# Mutations in an antibody Fv designed against inorganic diphosphatase

The target was a bacterial inorganic diphosphatase: MIKVFIQDEAGSYDRNLHNEKTLEYKSTFRISRPYPYPYGFIIGTSAEDKDNVDCYVITNERLKTGTIVECEPIGLLEQVEDGEVDHKILAVIPGEDSELGEGLLEVFRDFISHVLGKRASVGRLLPREAALRHIQAFRDA

The starting Fv, with heavy and light chains each numbered sequentially, was: VH: QVQLQESGPGLVKPSQTLSLTCTVSAYSFSSDYDWNWIRQHPGKGLEWIGYIVYSGFTVYNPSLKSRVTISRDTSKNQFSLKLSSVTAADTAVYYCARIDVEDLRASWGQGTTLTVSS VL: DIQMTQSPSSLSASVGDRVTITCRASQNIGKFLAWYQQKPGKVPKPLIYSASTLESGVPSRFSGSGSGTDFTLTISSLQPEDVATYFCHQYLYYPFTFGAGTKLELK

In silico complex, binder last:
């Protein structure tokens, strides 16, 4: 189980930057595609003074900016941005299920390619074990 | 049982680009695995260079990323390493390796020695 | 980068001895540590993954323990065929890194 602070709402063109330690709202800017799923960051994963690990919550529920949601990790979206590893956790709300298939991968490829262009590349949807390893690597000491 | 075999020129002159190929047999090149290059310097430890996946997505060691390209040829069940602007410090035994993404178990190639010398 | 410090760098032991080799990570790596055996002129052979799980076909005299930063490979009763260099390897943080190795020789 992980706690995800919801920064950006599914269907929104707004990216809502927050202070990732205090959770205070900072600013909003627009992106070129609406978020396909609620998006935010995992509380307690800012080791070495880096930003927390990012997470998409695969759900049809409306999750509002500023809420904290308990989720179960199900996979890892392989991503490199500006030559650096920038993988994202995929999670579900407890009791919900989601299939890690080519359809879901294409949703993320379409979104990321339009928002980040050539700055980013998208690899695979990796299984739960890879997601757990990635979370562990960034967990606060 | 997967078999991996490295091949390359054995000797490369300084400032040139080294090029190595790993041929995969007894198993198909697939997306369930990371296809790695790892090198071992004379009398020293091992250094991870990077990996490629079936789709062409790559991850590189930051210390080498400006000089490294890993590519694949799925029709030949091969993946390759190019390392540009080589120096004597790049002299090593180069291994390819397949690593399972779930349990991280590795299958290693036989290794090929590459010497950088005038 | 995560530094992997092995000790000793070399040791000599007799057939039947209990041998202990240690590996320390510069940061907490959980249980994401593997041990490899490399005989002269041969490729590294995996022995242990996840700190303590024996690879298939590895003799039961080999065992691994530890988590976090401190890890141990133990050979309960040394055999002549165990003469090799042993490496630890962390696979949690990019770039993946290896220990410098421990050369094990027979007295």
């Amino acid at each position: 189980m992980i706690k995800v602070f919801i920064q950006d709402e599914a269907g929104s063109y707004d990216r809502n930057l927050h202070n990732e330690k205090t959770l205070e709202y900072k600013s909003t800017f627009r992106i070129s595609r609406p978020y396909p799923y609620p998006y935010g960051f995992i509380i307690g994963t800012s080791a070495e003074d880096k930003d927390n690990v990012d997470c998409y919550v695969i759900t049809n529920e409306r999750l509002k900016t500023g809420t904290i949601v308990e989720c179960e990790p199900i996979g890892l979206l392989e991503q490199v941005e500006d030559g650096e590893v920038d993988h994202k956790i995929l999670a579900v709300i407890p009791g919900e299920d989601s299939e890690l298939g080519e359809g879901l991968l294409e949703v993320f490829r379409d979104f990321i390619s339009h928002v980040l262009g050539k700055r980013a590349s998208v690899g695979r949807l990796l299984p739960r074990e890879a997601a757990l390893r990635h979370i562990q690597a960034f967990r606060d000491a | 049982q997967v078999q991996l075999q490295e091949s390359g020129p054995g000797l490369v002159k300084p400032s040139q680009t080294l090029s190595l190929t790993c041929t995969v047999s007894a198993y198909s090149f697939s997306s369930d695995y990371d296809w790695n290059w790892i090198r071992q310097h004379p009398g020293k430890g091992l250094e991870w260079i990077g990996y490629i996946v079936y789709s062409g997505f790559t991850v590189y060691n930051p210390s080498l990323k400006s000089r490294v390209t890993i590519s694949r040829d799925t029709s030949k069940n091969q993946f390759s390493l190019k390392l540009s602007s080589v120096t004597a410090a790049d002299t090593a035994v180069y291994y390819c390796a397949r690593i399972d993404v779930e349990d991280l178990r590795a299958s290693w190639g036989q290794g090929t020695t590459l010497t950088v010398s005038s | 980068d995560i530094q992997m410090t092995q000790s000793p760098s070399s040791l000599s032991a007799s057939v039947g001895d209990r041998v202990t080799i240690t590996c320390r990570a510069s940061q907490n790596i959980g249980k994401f540590l593997a041990w490899y055996q490399q005989k002269p002129g041969k490729v590294p052979k995996p022995l242990i993954y996840s700190a303590s799980t024996l690879e298939s076909g590895v003799p039961s005299r080999f065992s691994g323990s530890g988590s976090g930063t401190d890890f141990t490979l133990t050979i309960s009763s040394l055999q002549p065929e165990d003469v090799a260099t042993y490496f630890c390897h962390q696979y949690l943080y990019y770039p993946f890194t290896f220990g410098a190795g421990t050369k094990l020789e027979l007295k």

All structures and effects on binding were computed, not measured.

Round 1. Light Y93R replaced a CDR-L3 tyrosine that packed against target A137 and hydrogen-bonded to its backbone. The variant was predicted to bind better than the starting design and became the incumbent. R93 formed a salt bridge with target E48 and lay against A137 and F138. Exchanging a rigid ring for a flexible chain may have mattered more than any single contact.

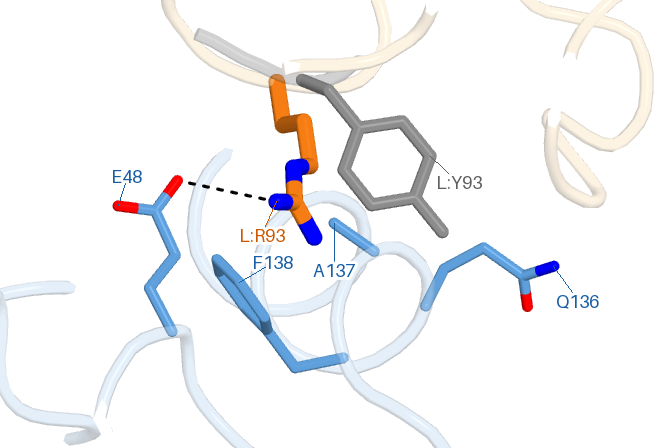
Light Y93R near target E48, A137 and F138, with the old side chain gray, the new one orange and target residues blue. Throughout, dashed lines are the polar contacts of just the one model drawn; some don't hold up in repeat predictions, and the text doesn't count them.

Round 2. Light L92I altered the neighboring leucine, which rested on the target helix at R133, Q136 and A137. The mutation left predicted binding essentially as it was and was not kept. I92 retained Q136 and A137 but lost R133, suggesting that either branched aliphatic shape could serve.

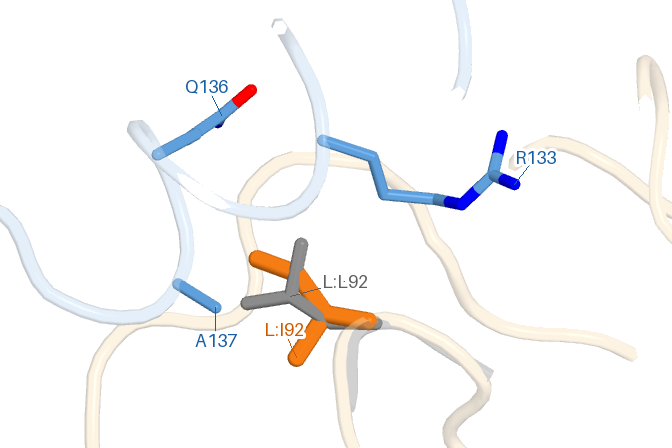
Light L92I beside target R133, Q136 and A137.

Round 3. Light L92I was paired with light G30H, at a CDR-L1 glycine that only grazed target Q136. Predicted binding paralleled the incumbent's, and neither mutation was retained. H30 packed against Q136 and hydrogen-bonded to its side chain and backbone, while I92 kept only A137. The new bonds may merely have offset lost packing or displaced water.

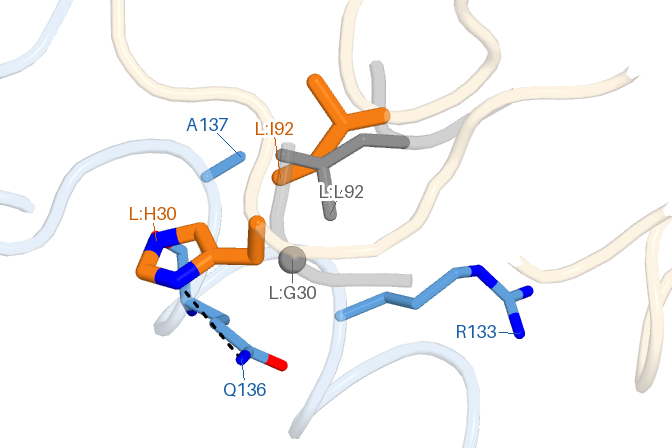
Light G30H and L92I with target R133, Q136 and A137.

Round 4. Light L92F and light R93E changed both the leucine on the target helix and the arginine bridging to target E48. The variant was predicted to bind far worse and was discarded. No reliable pose emerged, so neither the added bulk nor the reversed charge could be singled out.

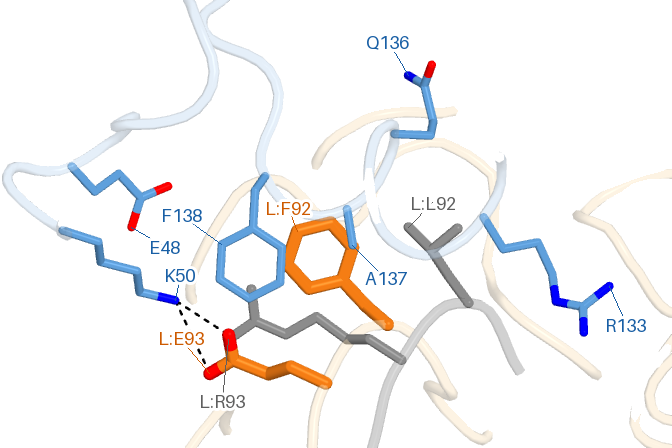
Light L92F and R93E near target E48, R133, Q136, A137 and F138.

Round 5. Heavy L104G removed a CDR-H3 side chain that leaned on target R133, while light R93Y replaced the arginine contacting target E48, A137 and F138. Together they sharply reduced predicted binding, and the incumbent stood. The complex could not be modelled with confidence. Because R93Y undid the earlier gain, the cost of L104G itself remained unknown.

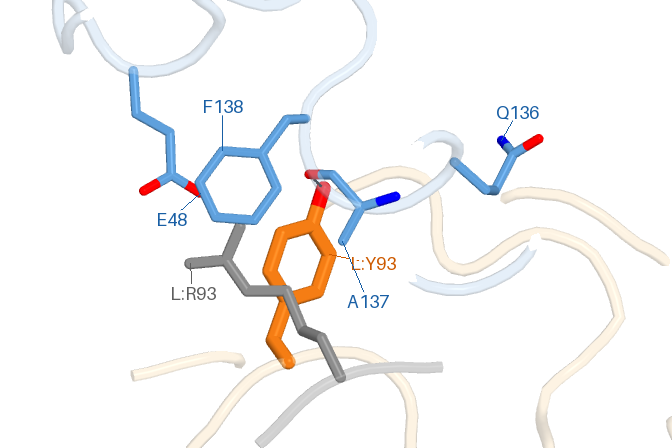
Light R93Y near target E48, A137 and F138.

Round 6. Light L92F was tested alone, replacing the leucine against target R133, Q136 and A137. The variant underperformed the incumbent in predicted binding and was dropped. F92 kept Q136 and A137 but not R133, and light R93 gained a hydrogen bond to the A137 backbone. Isoleucine had lost R133 without penalty, so the ring's size or shape was the likelier problem.

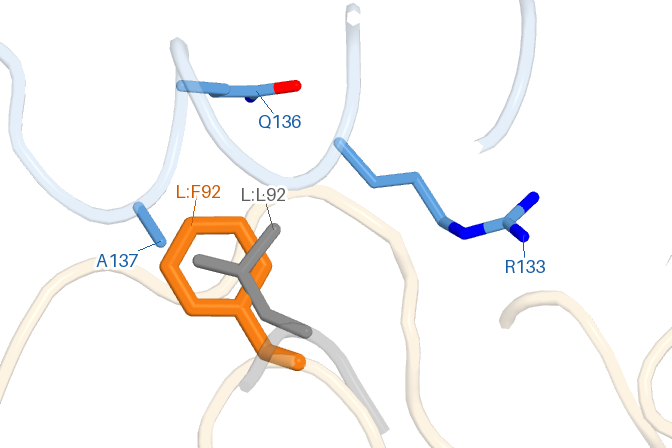
Light L92F against target R133, Q136 and A137.

Round 7. Light F32Y added a hydroxyl to a CDR-L1 ring lying on target R133 and Q136, and light L92I again changed the leucine on the same helix. This variant was predicted to bind better and became the incumbent. Y32 packed on R133, and I92 on Q136 and A137. Since L92I alone had been neutral, F32Y probably supplied the gain, alone or in concert with it. A hydroxyl might suit these polar surroundings, but no new contact explained the result.

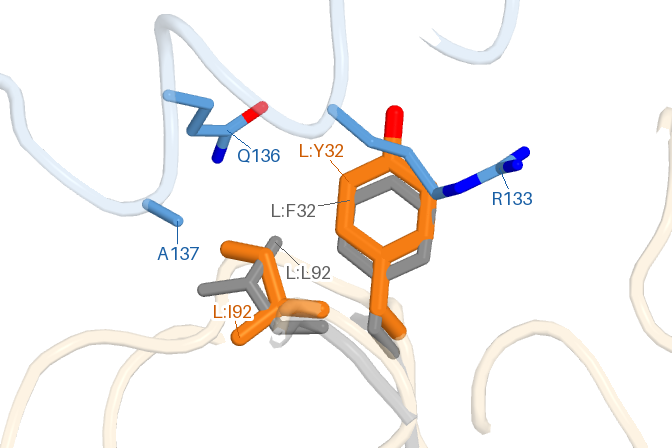
Light F32Y and L92I with target R133, Q136 and A137.

Round 8. Heavy D34F replaced a CDR-H1 aspartate that formed a salt bridge with target R124 but lay near the like charge of target E78. The mutation greatly reduced computed binding and was rejected. No dependable pose was found. A large hydrophobic ring plausibly could not fit among these charged strand residues.

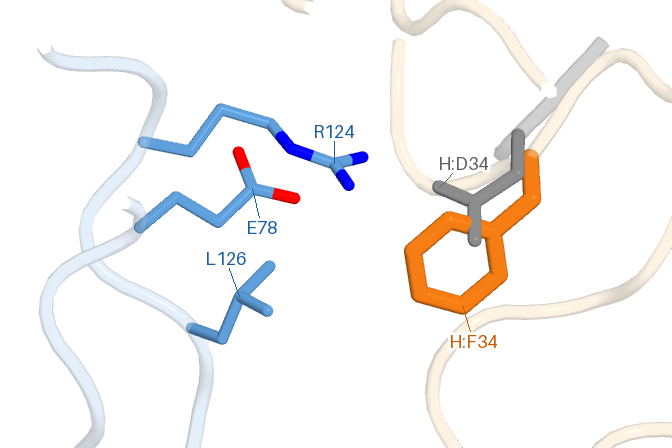
Heavy D34F, laid onto the earlier design's pose, near target E78, R124 and L126.

Round 9. Heavy S31L enlarged a CDR-H1 serine whose backbone hydrogen-bonded to target R124. Predicted binding matched that of the incumbent, which stayed in place. L31 preserved the bond, as a main-chain contact allows, and its added packing on R124 apparently contributed little.

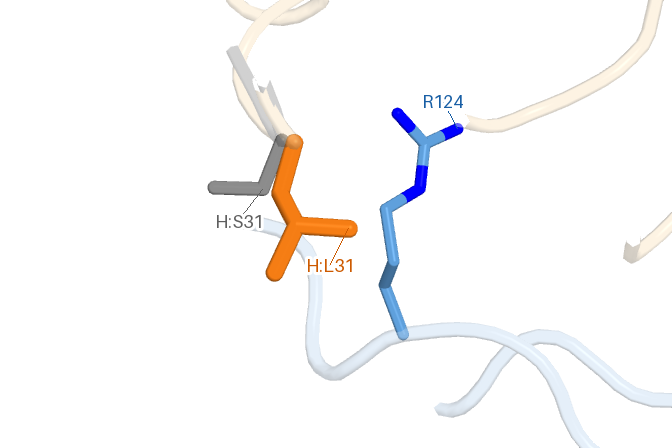
Heavy S31L beside target R124.

Round 10. Heavy S31N changed the same serine at target R124, and light I92M replaced the isoleucine on target Q136 and A137. The variant was predicted to bind worse and was set aside. N31 kept the backbone bond and packed on R124, while M92 touched the same residues as isoleucine. The contacts did not explain the decline, and neither mutation was tested alone.

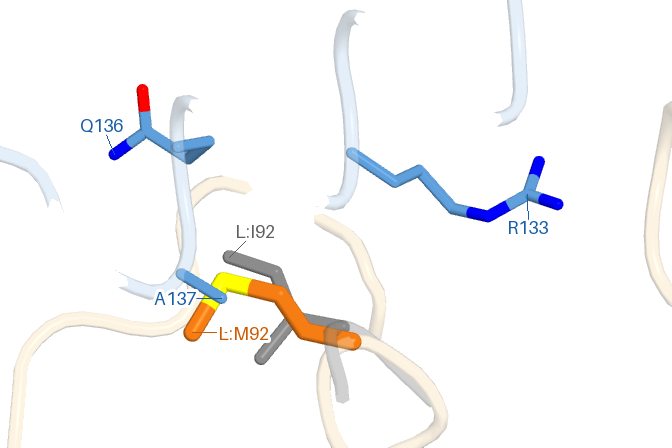
Light I92M near target R133, Q136 and A137.

Round 11. Light R93Y, now by itself, removed the arginine that paired with target E48 and packed on E48, A137 and F138. It cut predicted binding steeply and was not adopted. Y93 touched only A137, with a hydrogen bond to its backbone. Light I92 lost target Q136 and light Y94 gained target V85, hinting that the ring shifted the way CDR-L3 sat.

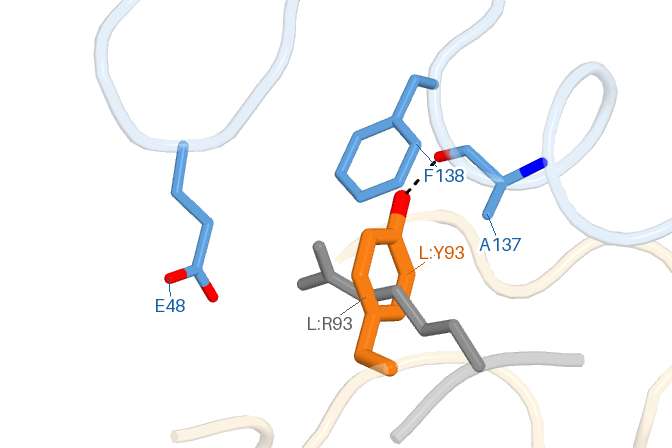
Light R93Y with target E48, A137 and F138.

Round 12. Heavy E102D shortened a CDR-H3 glutamate that packed on target P127 and hydrogen-bonded through its backbone to target R133. The variant fell short of the incumbent in predicted binding and was discarded. D102 kept the bond but lost P127. With charge unchanged, the extra methylene's reach toward the proline was probably what mattered.

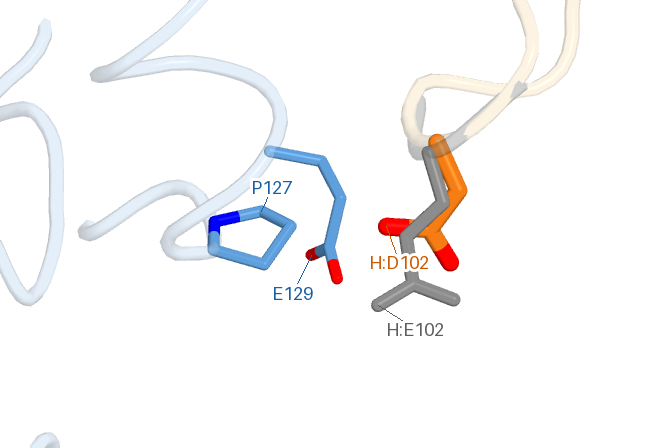
Heavy E102D near target P127 and E129.

Round 13. Light R93E reversed the charge of the residue contacting target E48, A137 and F138. The variant was predicted to bind about as well as the incumbent, which was retained. E93 packed only on A137. The salt bridge thus appeared dispensable, and tyrosine's poor showing more likely reflected its ring than the missing positive charge.

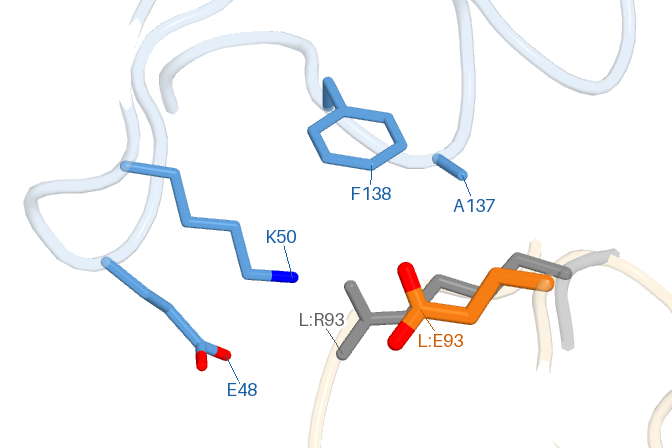
Light R93E near target E48, K50, A137 and F138.

Round 14. Heavy F57V shrank a CDR-H2 ring that covered target E78, Q79, V80, S121, V122 and G123, while light I29A trimmed a CDR-L1 residue that brushed target Q136. The pair lowered predicted binding severely and was rejected. V57 reached only V80 and G123, A29 made no lasting contact, and heavy V59 picked up target V85. Uncovering the strands was a plausible cause, although I29A might also have unsettled its own loop.

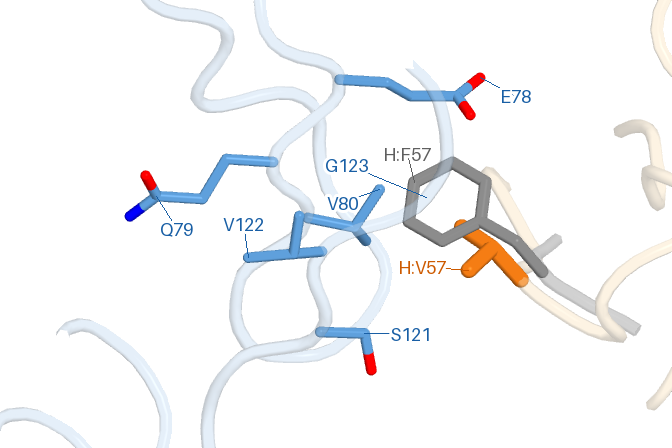
Heavy F57V over target E78, Q79, V80, S121, V122 and G123.

Round 15. Heavy F57Y added a hydroxyl to the ring on those strands, and heavy E102K reversed the charge of the residue at target P127 and R133. Predicted binding fell far below the incumbent's, and both mutations were dropped. No trustworthy pose remained. A crowded hydroxyl or a lysine near R133 could each have been responsible.

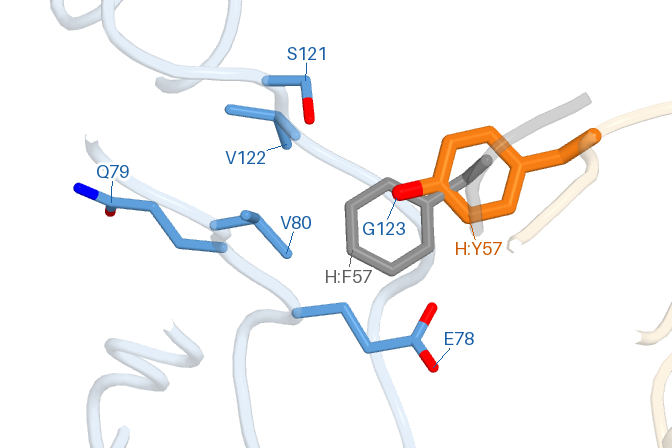
Heavy F57Y at the target strands bearing E78 to V80 and S121 to G123.

Round 16. Light Y94S replaced a CDR-L3 tyrosine that had no stable target contact in the incumbent. The variant was predicted to bind better and took over as incumbent. S94 only skimmed target V85, but light N28 gained hydrogen bonds to target Q136, and light I92 now packed on target R133. The benefit seemed indirect, with the smaller residue perhaps letting the light chain settle against the helix.

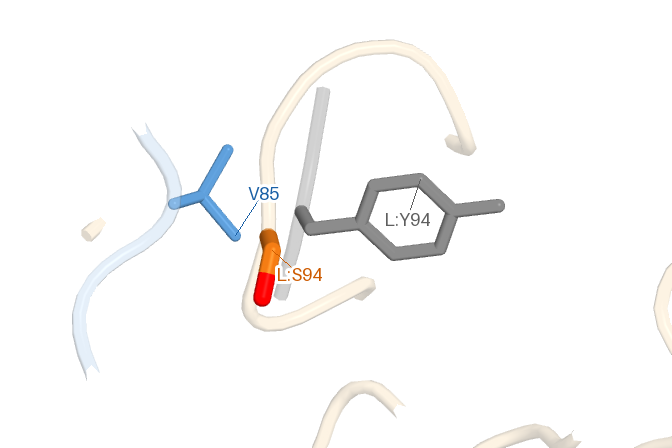
Light Y94S beside target V85.

Round 17. Heavy D34A truncated the aspartate that paired with target R124 near target E78. It left predicted binding roughly unchanged and was not kept. A34 scarcely met R124, the backbone bonds from heavy S31 and Y33 to R124 disappeared, and heavy V101 lost target P127. Relief of the repulsion from E78 may have balanced these losses. Alanine's tolerance pointed to bulk as the trouble with phenylalanine.

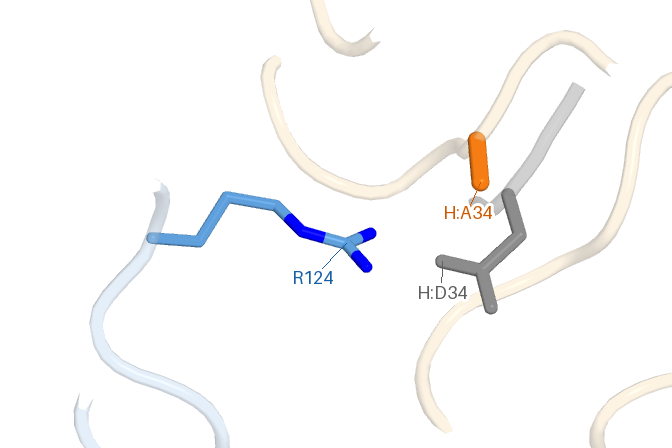
Heavy D34A beside target R124.

The best design overall came from round 16 and carried light F32Y, L92I, Y93R and Y94S. It had a confidently modelled interface and was predicted to bind far better than the starting Fv: VH: QVQLQESGPGLVKPSQTLSLTCTVSAYSFSSDYDWNWIRQHPGKGLEWIGYIVYSGFTVYNPSLKSRVTISRDTSKNQFSLKLSSVTAADTAVYYCARIDVEDLRASWGQGTTLTVSS VL: DIQMTQSPSSLSASVGDRVTITCRASQNIGKYLAWYQQKPGKVPKPLIYSASTLESGVPSRFSGSGSGTDFTLTISSLQPEDVATYFCHQYIRSPFTFGAGTKLELK

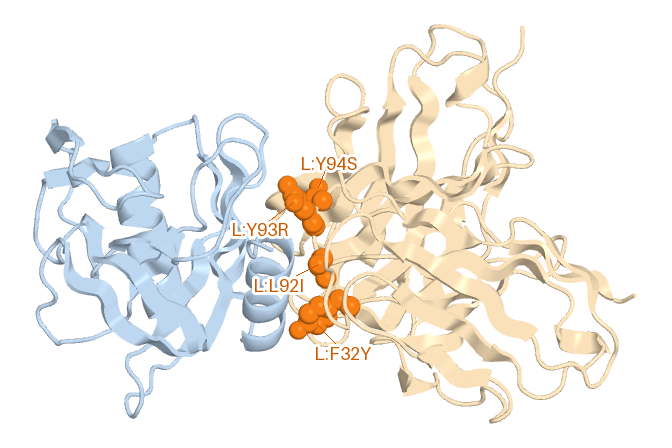
The final complex, with the target pale blue, the binder pale orange and side chains that differ from the start as orange spheres.

On the target's strands, the predictions favored the original heavy chain. F57 covered E78 to V80 and S121 to G123, Y51 hydrogen-bonded to E78, and S31, Y33, D34 and V53 gathered around R124. Heavy 34 accepted aspartate or alanine but not phenylalanine. Heavy V101, E102 and L104 held target L126, P127 and R133, with glutamate preferred to the shorter aspartate at 102. Variants altering F57 or L104 fared badly, though always alongside another mutation.

Along the target helix from E129 to F138, the predictions favored tyrosine at light 32, which hydrogen-bonded to E129 in the final model, and leucine or isoleucine at light 92. Light 93 suited a flexible, charged side chain; the final R93 contacted A137 and F138 without the E48 salt bridge. A small serine was preferred at light 94. The clearest things to avoid were the aromatic residues tried at light 92, 93 and 94 and at heavy 34.